The target is a bacterial KTSC domain-containing protein: MEFPRSSVIKSADYDPEARTLDVTFRTDRRYTYFGVPDHVFDALVTASSAGEYFNTHIRDHYESERH

The starting design is a 94-residue minibinder: SKFAKKAKKLGVNLSEDKILFVEIFEEMFDYVLSEYKKAIKKGYISEKELKDFYKGAFKNFLKLINAPEDDPEMALADADSFFYNEMMKIMAAQ

Here is the predicted structure of the unmutated complex.
Amino acid sequence: MEFPRSSVIKSADYDPEARTLDVTFRTDRRYTYFGVPDHVFDALVTASSAGEYFNTHIRDHYESERH
Amino acid sequence: SKFAKKAKKLGVNLSEDKILFVEIFEEMFDYVLSEYKKAIKKGYISEKELKDFYKGAFKNFLKLINAPEDDPEMALADADSFFYNEMMKIMAAQ
Repeated sequence: MEFPRSSVIKSADYDPEARTLDVTFRTDRRYTYFGVPDHVFDALVTASSAGEYFNTHIRDHYESERH
Repeated sequence: SKFAKKAKKLGVNLSEDKILFVEIFEEMFDYVLSEYKKAIKKGYISEKELKDFYKGAFKNFLKLINAPEDDPEMALADADSFFYNEMMKIMAAQ
């Protein structure tokens, strides 16, 4: 999923079986978030600001790995 | 970049990656500043609110340039949220 209007997020890839959300930032840095429910990914995609939604609802709410 | 020059005046050396983050910050700042100026001209936002915007933007700028080299994405996310909330305040004041 691409976010062309976001100043922060370039793309996000969700695996519903693994419940992993891979977030690629504008600098091409990739983070994997674990245990992310389907409805959280859906909310990120439909948010008026994907960056604000990420910062408020994802960033500090799930275990993550920085690549 | 005016913000890259400002970092240098504050004694902060920017890596190439951080220069990109500062440029993204500058684009967000310029956009919101332009909207504040329009709102002040139309009379529904005061100079006090613009002064508070400058203070908040400067705080986020300092956080961004001082962020650890291995996590500047989170400082940029904080700045993005700040600018988004400032835009919501402008829109609410109409």

The site includes the target's aromatic Phe25, Tyr31 and Phe54, its positively charged Arg29, Arg59 and Arg66, and loops carrying Val8, Thr27 and Ser48. The binder meets it with helix 2, helix 4 and the loop leading into helix 4. All structures and binding outcomes here are computed, not measured.

The first candidate is D71R, in the binder's loop, where Asp71 hydrogen-bonds to target Tyr31. Which bin does its predicted binding fall into: stronger, weaker or unchanged?

Prediction: Stronger. Arg71 lies against target Tyr31 and hydrogen-bonds to the backbone and side chain of target Ser64, so its longer reach probably helps. Binder Asp17 also gains a salt bridge to target Arg29, and binder Glu69 a backbone hydrogen bond to target Arg66. The swap is carried forward, and each candidate is built on and compared with the best design so far.

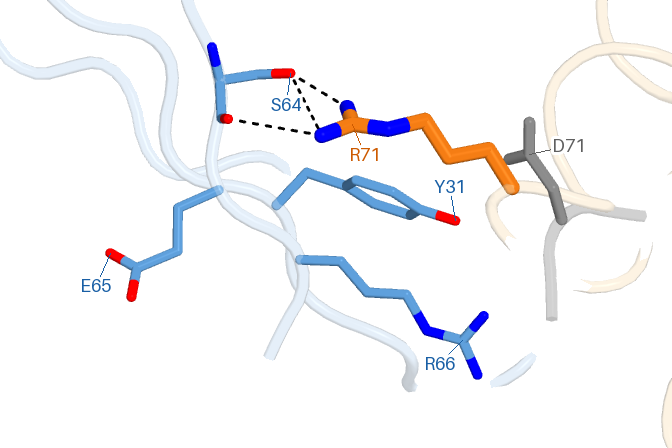
D71R is shown with the old side chain gray, the new one orange, and target Tyr31, Ser64, Glu65 and Arg66 blue. The close-ups each come from a single predicted structure, whose polar contacts are dashed; the discussion ignores those that don't recur across predictions.

Binder Glu73, in helix 4, rests against the target's Phe25, Arg29 and Tyr31, hydrogen-bonds to Thr27 and Tyr31, and forms a salt bridge with Arg29. With E73D, is modelled binding up, down or flat?

Prediction: Far down. Asp73 keeps these contacts, but binder Arg71 loses its packing and its side-chain bond with target Ser64, and binder Glu69 loses its backbone bond. The shorter acid may reach its partners only by displacing the neighbouring loop.

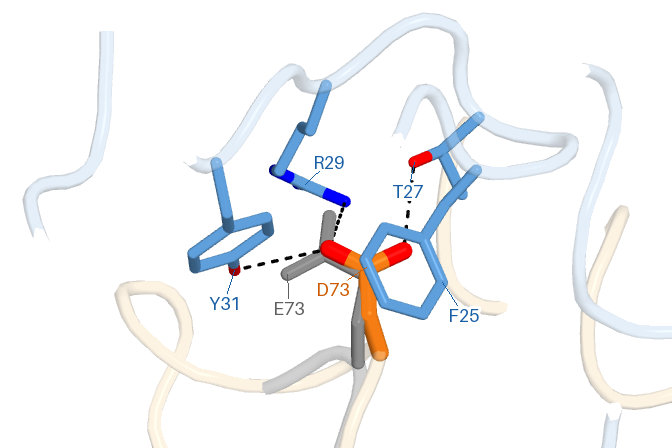
E73D is shown with target Phe25, Thr27, Arg29 and Tyr31.

In binder helix 2, Phe21 leans on target Thr27. Is F21Y tolerated without loss of predicted affinity?

Prediction: No, affinity falls. Tyr21 keeps the contact and adds a hydrogen bond to Thr27, so the contacts do not explain the loss.

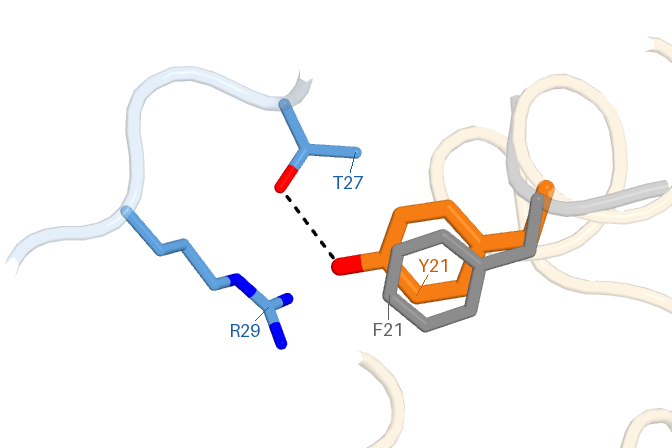
F21Y is shown with target Thr27 and Arg29.

E73N puts a neutral amide in place of the binder glutamate that meets target Phe25, Thr27, Arg29 and Tyr31. In your opinion, does it push expected affinity up or down?

Prediction: Sharply down. This candidate cannot be placed reliably on the target, so its contacts are unknown. Losing both charge and reach is a plausible cause.

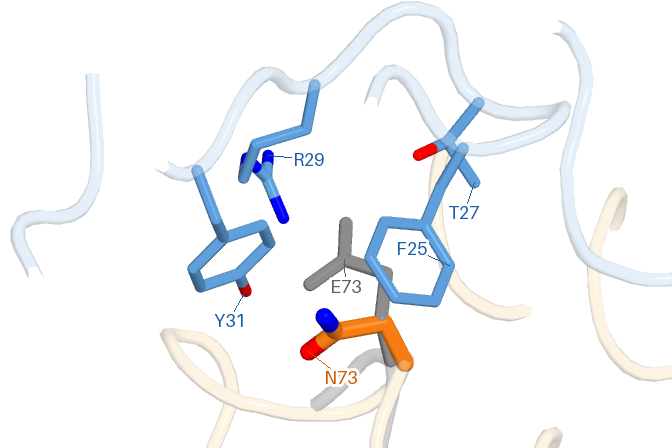
E73N is overlaid on the earlier design's pose, beside target Phe25, Thr27, Arg29 and Tyr31.

E73A trims the same glutamate, the partner of target Arg29 and Tyr31, to a methyl group. How would you summarise the computed consequence?

Prediction: Greatly reduced binding. The pose is uncertain, but a methyl group can form neither hydrogen bonds nor a salt bridge, which likely matters here.

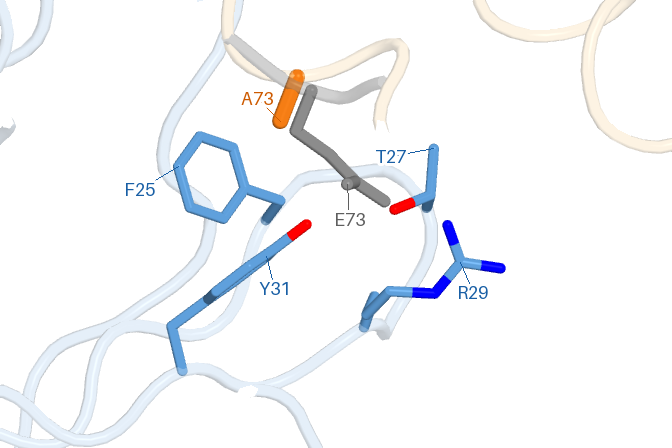
E73A is overlaid on the earlier design's pose, beside target Phe25, Thr27, Arg29 and Tyr31.

Binder Asp17, in helix 2, forms a salt bridge with target Arg29. By your best estimate, does D17E strengthen, weaken or preserve modelled binding?

Prediction: Weakens it greatly. Glu17 retains the salt bridge, and the contacts leave unexplained why an extra methylene costs so much.

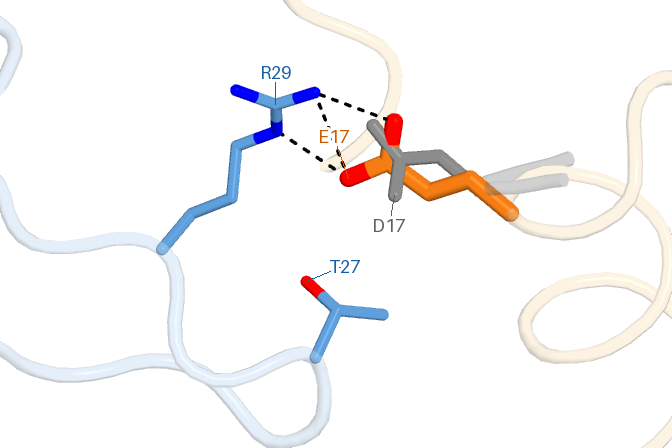
D17E is shown with target Thr27 and Arg29.

D17N keeps the size of that aspartate while removing the charge that faces target Arg29. Would you expect a stronger binder, a weaker binder or no change?

Prediction: A weaker binder. Asn17 only grazes Arg29, and the salt bridge is gone. Charge probably contributes, but it cannot be everything, since glutamate keeps the charge and fares worse.

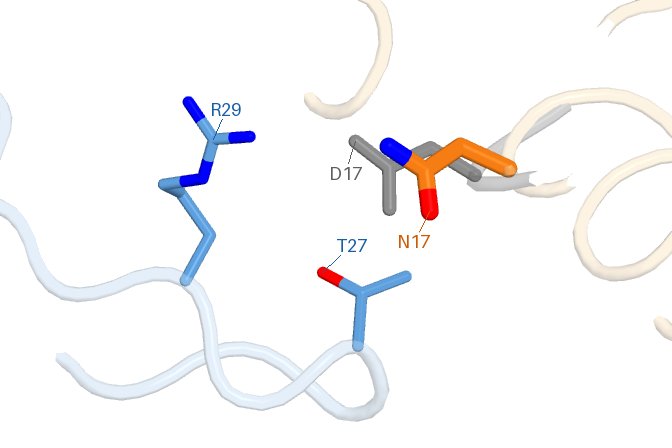
D17N is shown with target Thr27 and Arg29.

Binder Pro72, at the start of helix 4, just brushes target Arg29, Tyr31 and Arg66. Does P72S send computed binding up or down, or leave it flat?

Prediction: Far down. No dependable pose emerges. With so little direct contact to lose, the likely explanation is that proline's ring restrains the backbone between binder Arg71 and Glu73.

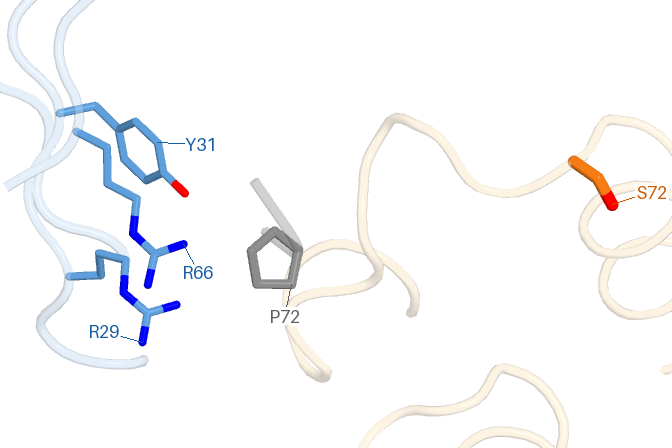
P72S is overlaid on the earlier design's pose, beside target Arg29, Tyr31 and Arg66.

Farther along helix 4, binder Tyr84 hydrogen-bonds to target Ser48 and lies against target Ser49 and Glu52. Can the design take Y84V without losing predicted affinity?

Prediction: No, affinity drops. Val84 still touches Ser49 and Glu52 but offers Ser48 no hydrogen bond. That loss and the smaller surface probably account for the decline.

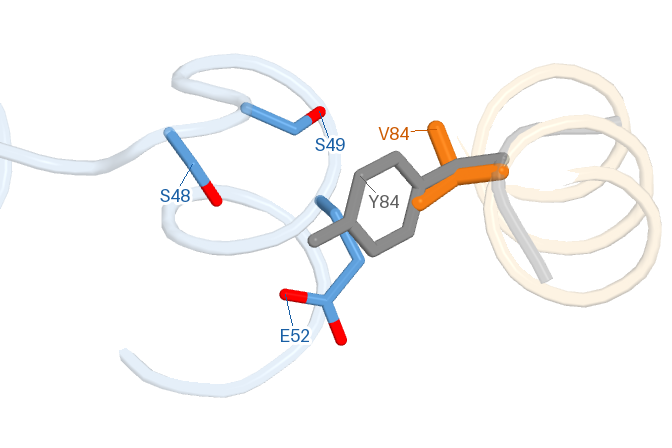
Y84V is shown with target Ser48, Ser49 and Glu52.

Y84N puts a small polar side chain where that tyrosine meets target Ser48, Ser49 and Glu52. Which way do you think modelled affinity moves?

Prediction: Steeply down. The binder's placement becomes uncertain. Since valine costs less, nonpolar packing seems to matter here, and a short hydrogen-bonding group appears to be no substitute.

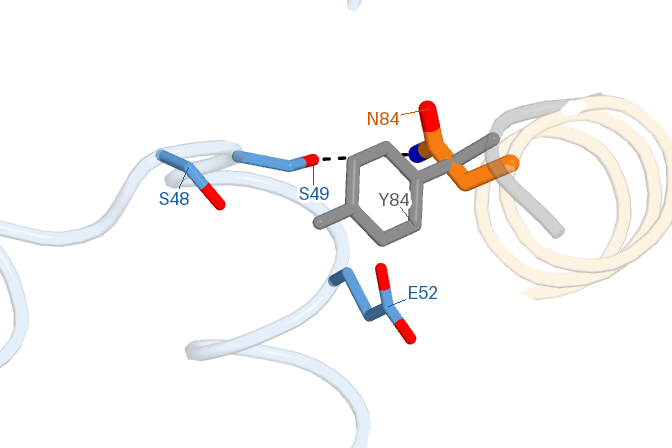
Y84N is shown with target Ser48, Ser49 and Glu52.

E73Y brings an aromatic ring to where binder Glu73 sits among target Phe25, Thr27, Arg29 and Tyr31. What, in brief, is the expected effect?

Prediction: Much reduced binding. There is no trustworthy pose to inspect. Tyrosine has length without charge and aspartate has charge with less length, which suggests that this position needs both.

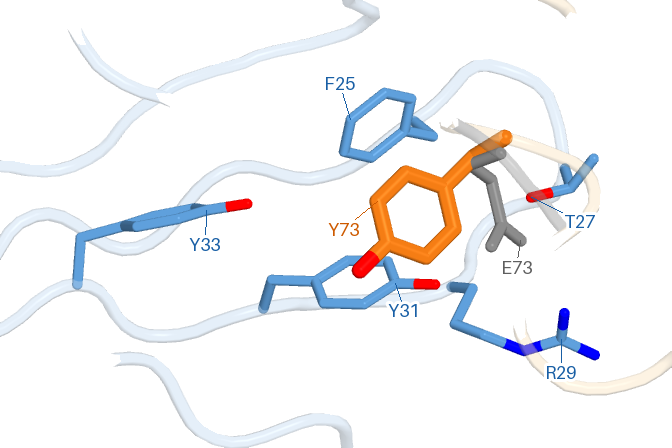
E73Y is overlaid on the earlier design's pose, beside target Phe25, Thr27, Arg29, Tyr31 and Tyr33.

Binder Leu20, in helix 2, sits against target Thr27. Would you estimate that L20F strengthens, weakens or preserves computed binding?

Prediction: Weakens it severely. The new contacts cannot be read with confidence, though a larger, rigid ring may fit poorly against this target loop.

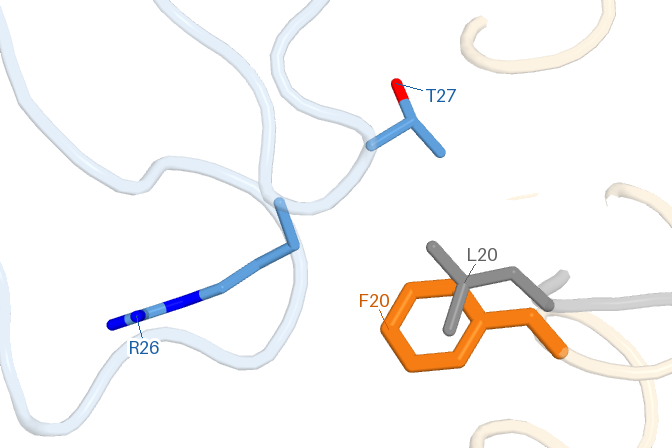
L20F is shown with target Arg26 and Thr27.

Binder Ala77, in helix 4, touches target Phe54 and Asn55. Where would you sort A77I on predicted binding: stronger, weaker or unchanged?

Prediction: Stronger. Ile77 keeps those neighbours and also reaches target Val8 and Phe25, while binder Leu76 now meets Val8 too. The branched side chain probably fills hydrophobic space that alanine leaves open. The best design so far becomes D71R+A77I.

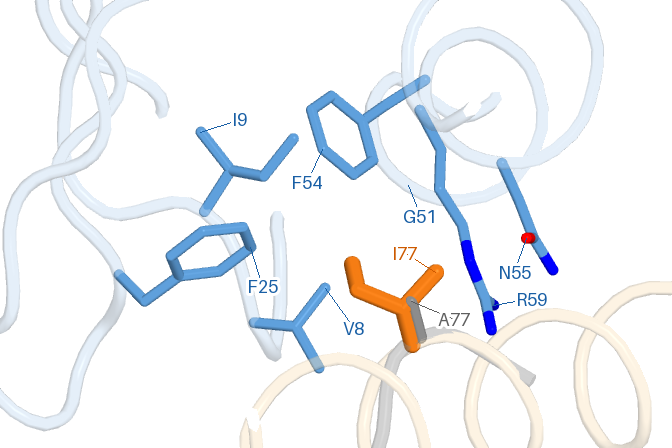
A77I is shown with target residues including Val8, Phe25, Phe54 and Asn55.

Binder Lys18, in helix 2, makes no lasting contact with the target. With K18G, is modelled binding up, down or flat?

Prediction: Up. Gly18 has no steady partner either, but contacts shift elsewhere. Binder Met28 reaches target Val8, while target Arg66 gains packing from binder Pro72 and a salt bridge from Glu73. Backbone hydrogen bonds are lost from binder Glu69 and Asp70 to Arg66, and from binder Met74 to target Arg59. The effect seems indirect, perhaps a resettling of helix 2, and the contacts do not establish its cause. This swap is kept too.

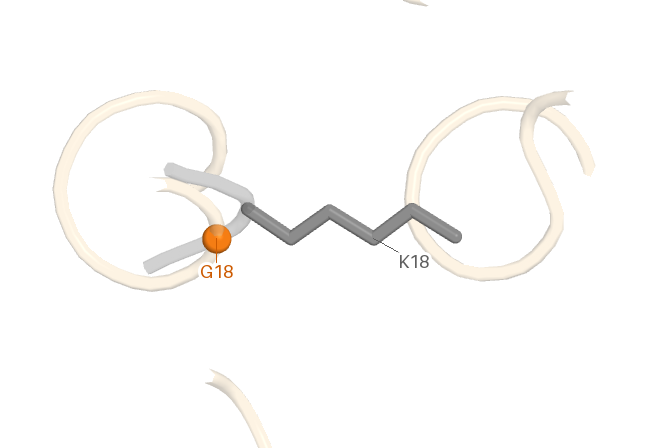
K18G is shown with no target residue close enough to be drawn.

In D71R+A77I+K18G, binder Glu73 rests on the target's Phe25, Arg29 and Tyr31, hydrogen-bonds to Tyr31 and pairs with Arg66. How would you sum up the computed effect of E73D in this setting?

Prediction: Greatly reduced binding. Asp73 pairs with Arg29 instead of Arg66 and adds a hydrogen bond to target Thr27, but leaves Phe25. Binder Arg71 loses target Tyr31 and the Ser64 backbone, and binder Met28 loses target Val8. New contacts from binder Pro72 to target Arg29 and from binder Asp78 to target Asn55 apparently do not compensate. As before, the shorter acid seems to unsettle Arg71.

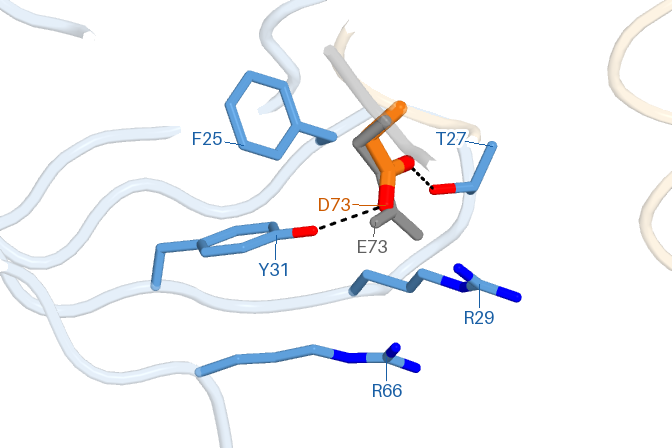
E73D is shown with target Phe25, Thr27, Arg29, Tyr31 and Arg66.

Binder Phe21 still leans on target Thr27 in the best design so far. What is your estimate for F21Y here: is predicted binding strengthened, weakened or preserved?

Prediction: Greatly weakened. Tyr21 touches Thr27 without a hydrogen bond. Binder Asp78 gains a bond to target Asn55, but binder Met28 loses target Val8, and binder Arg71 loses target Tyr31 and the Ser64 backbone. The hydroxyl may be hard to accommodate whether or not it finds a partner.

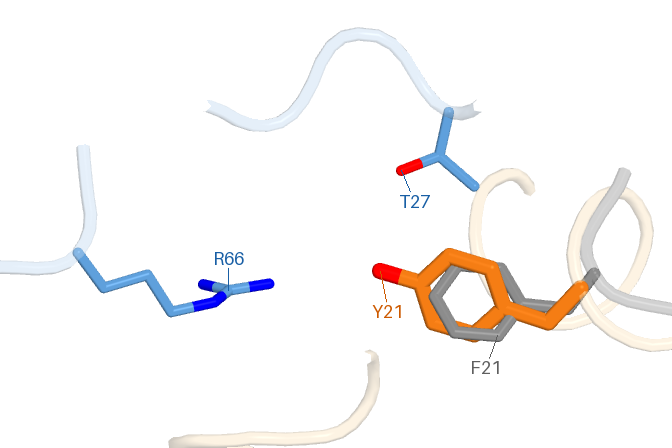
F21Y is shown with target Thr27 and Arg66.

The best design overall is D71R+A77I+K18G, predicted to bind far better than the start, with a confidently modelled interface: SKFAKKAKKLGVNLSEDGILFVEIFEEMFDYVLSEYKKAIKKGYISEKELKDFYKGAFKNFLKLINAPEDRPEMALIDADSFFYNEMMKIMAAQ

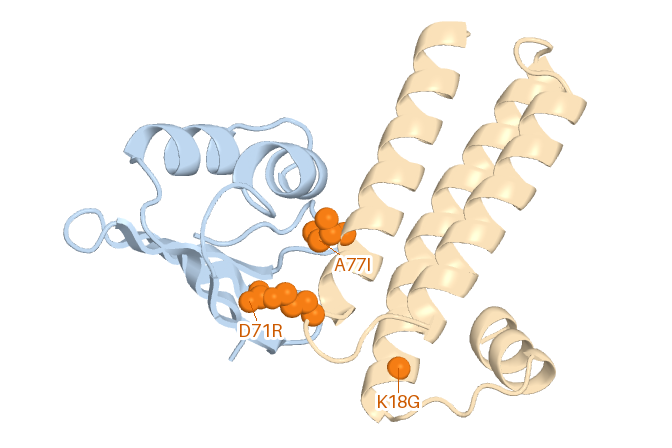
The final complex shows the target in pale blue, the binder in pale orange, and the side chains that differ from the start as orange spheres.

What, then, does this target want from a binder? The predictions favor an interface carried by helix 4 and the loop before it. They prefer a long arginine at binder position 71 to reach target Tyr31 and Ser64, proline at 72, and glutamate at 73 between the target's aromatic rings and arginines. Position 77 does better with hydrophobic isoleucine, which joins binder Met74 against target Phe25 and Phe54, and position 84 with a tyrosine that both packs and hydrogen-bonds.

On binder helix 2, the predictions favor aspartate at 17, glycine over lysine at 18, and nonpolar Leu20 and Phe21 against target Thr27. They advise against shortening or neutralising Glu73, lengthening or neutralising Asp17, shrinking Tyr84, and placing serine at 72, phenylalanine at 20 or tyrosine at 21. Even a swap that keeps a salt bridge or adds a hydrogen bond can lower predicted affinity here.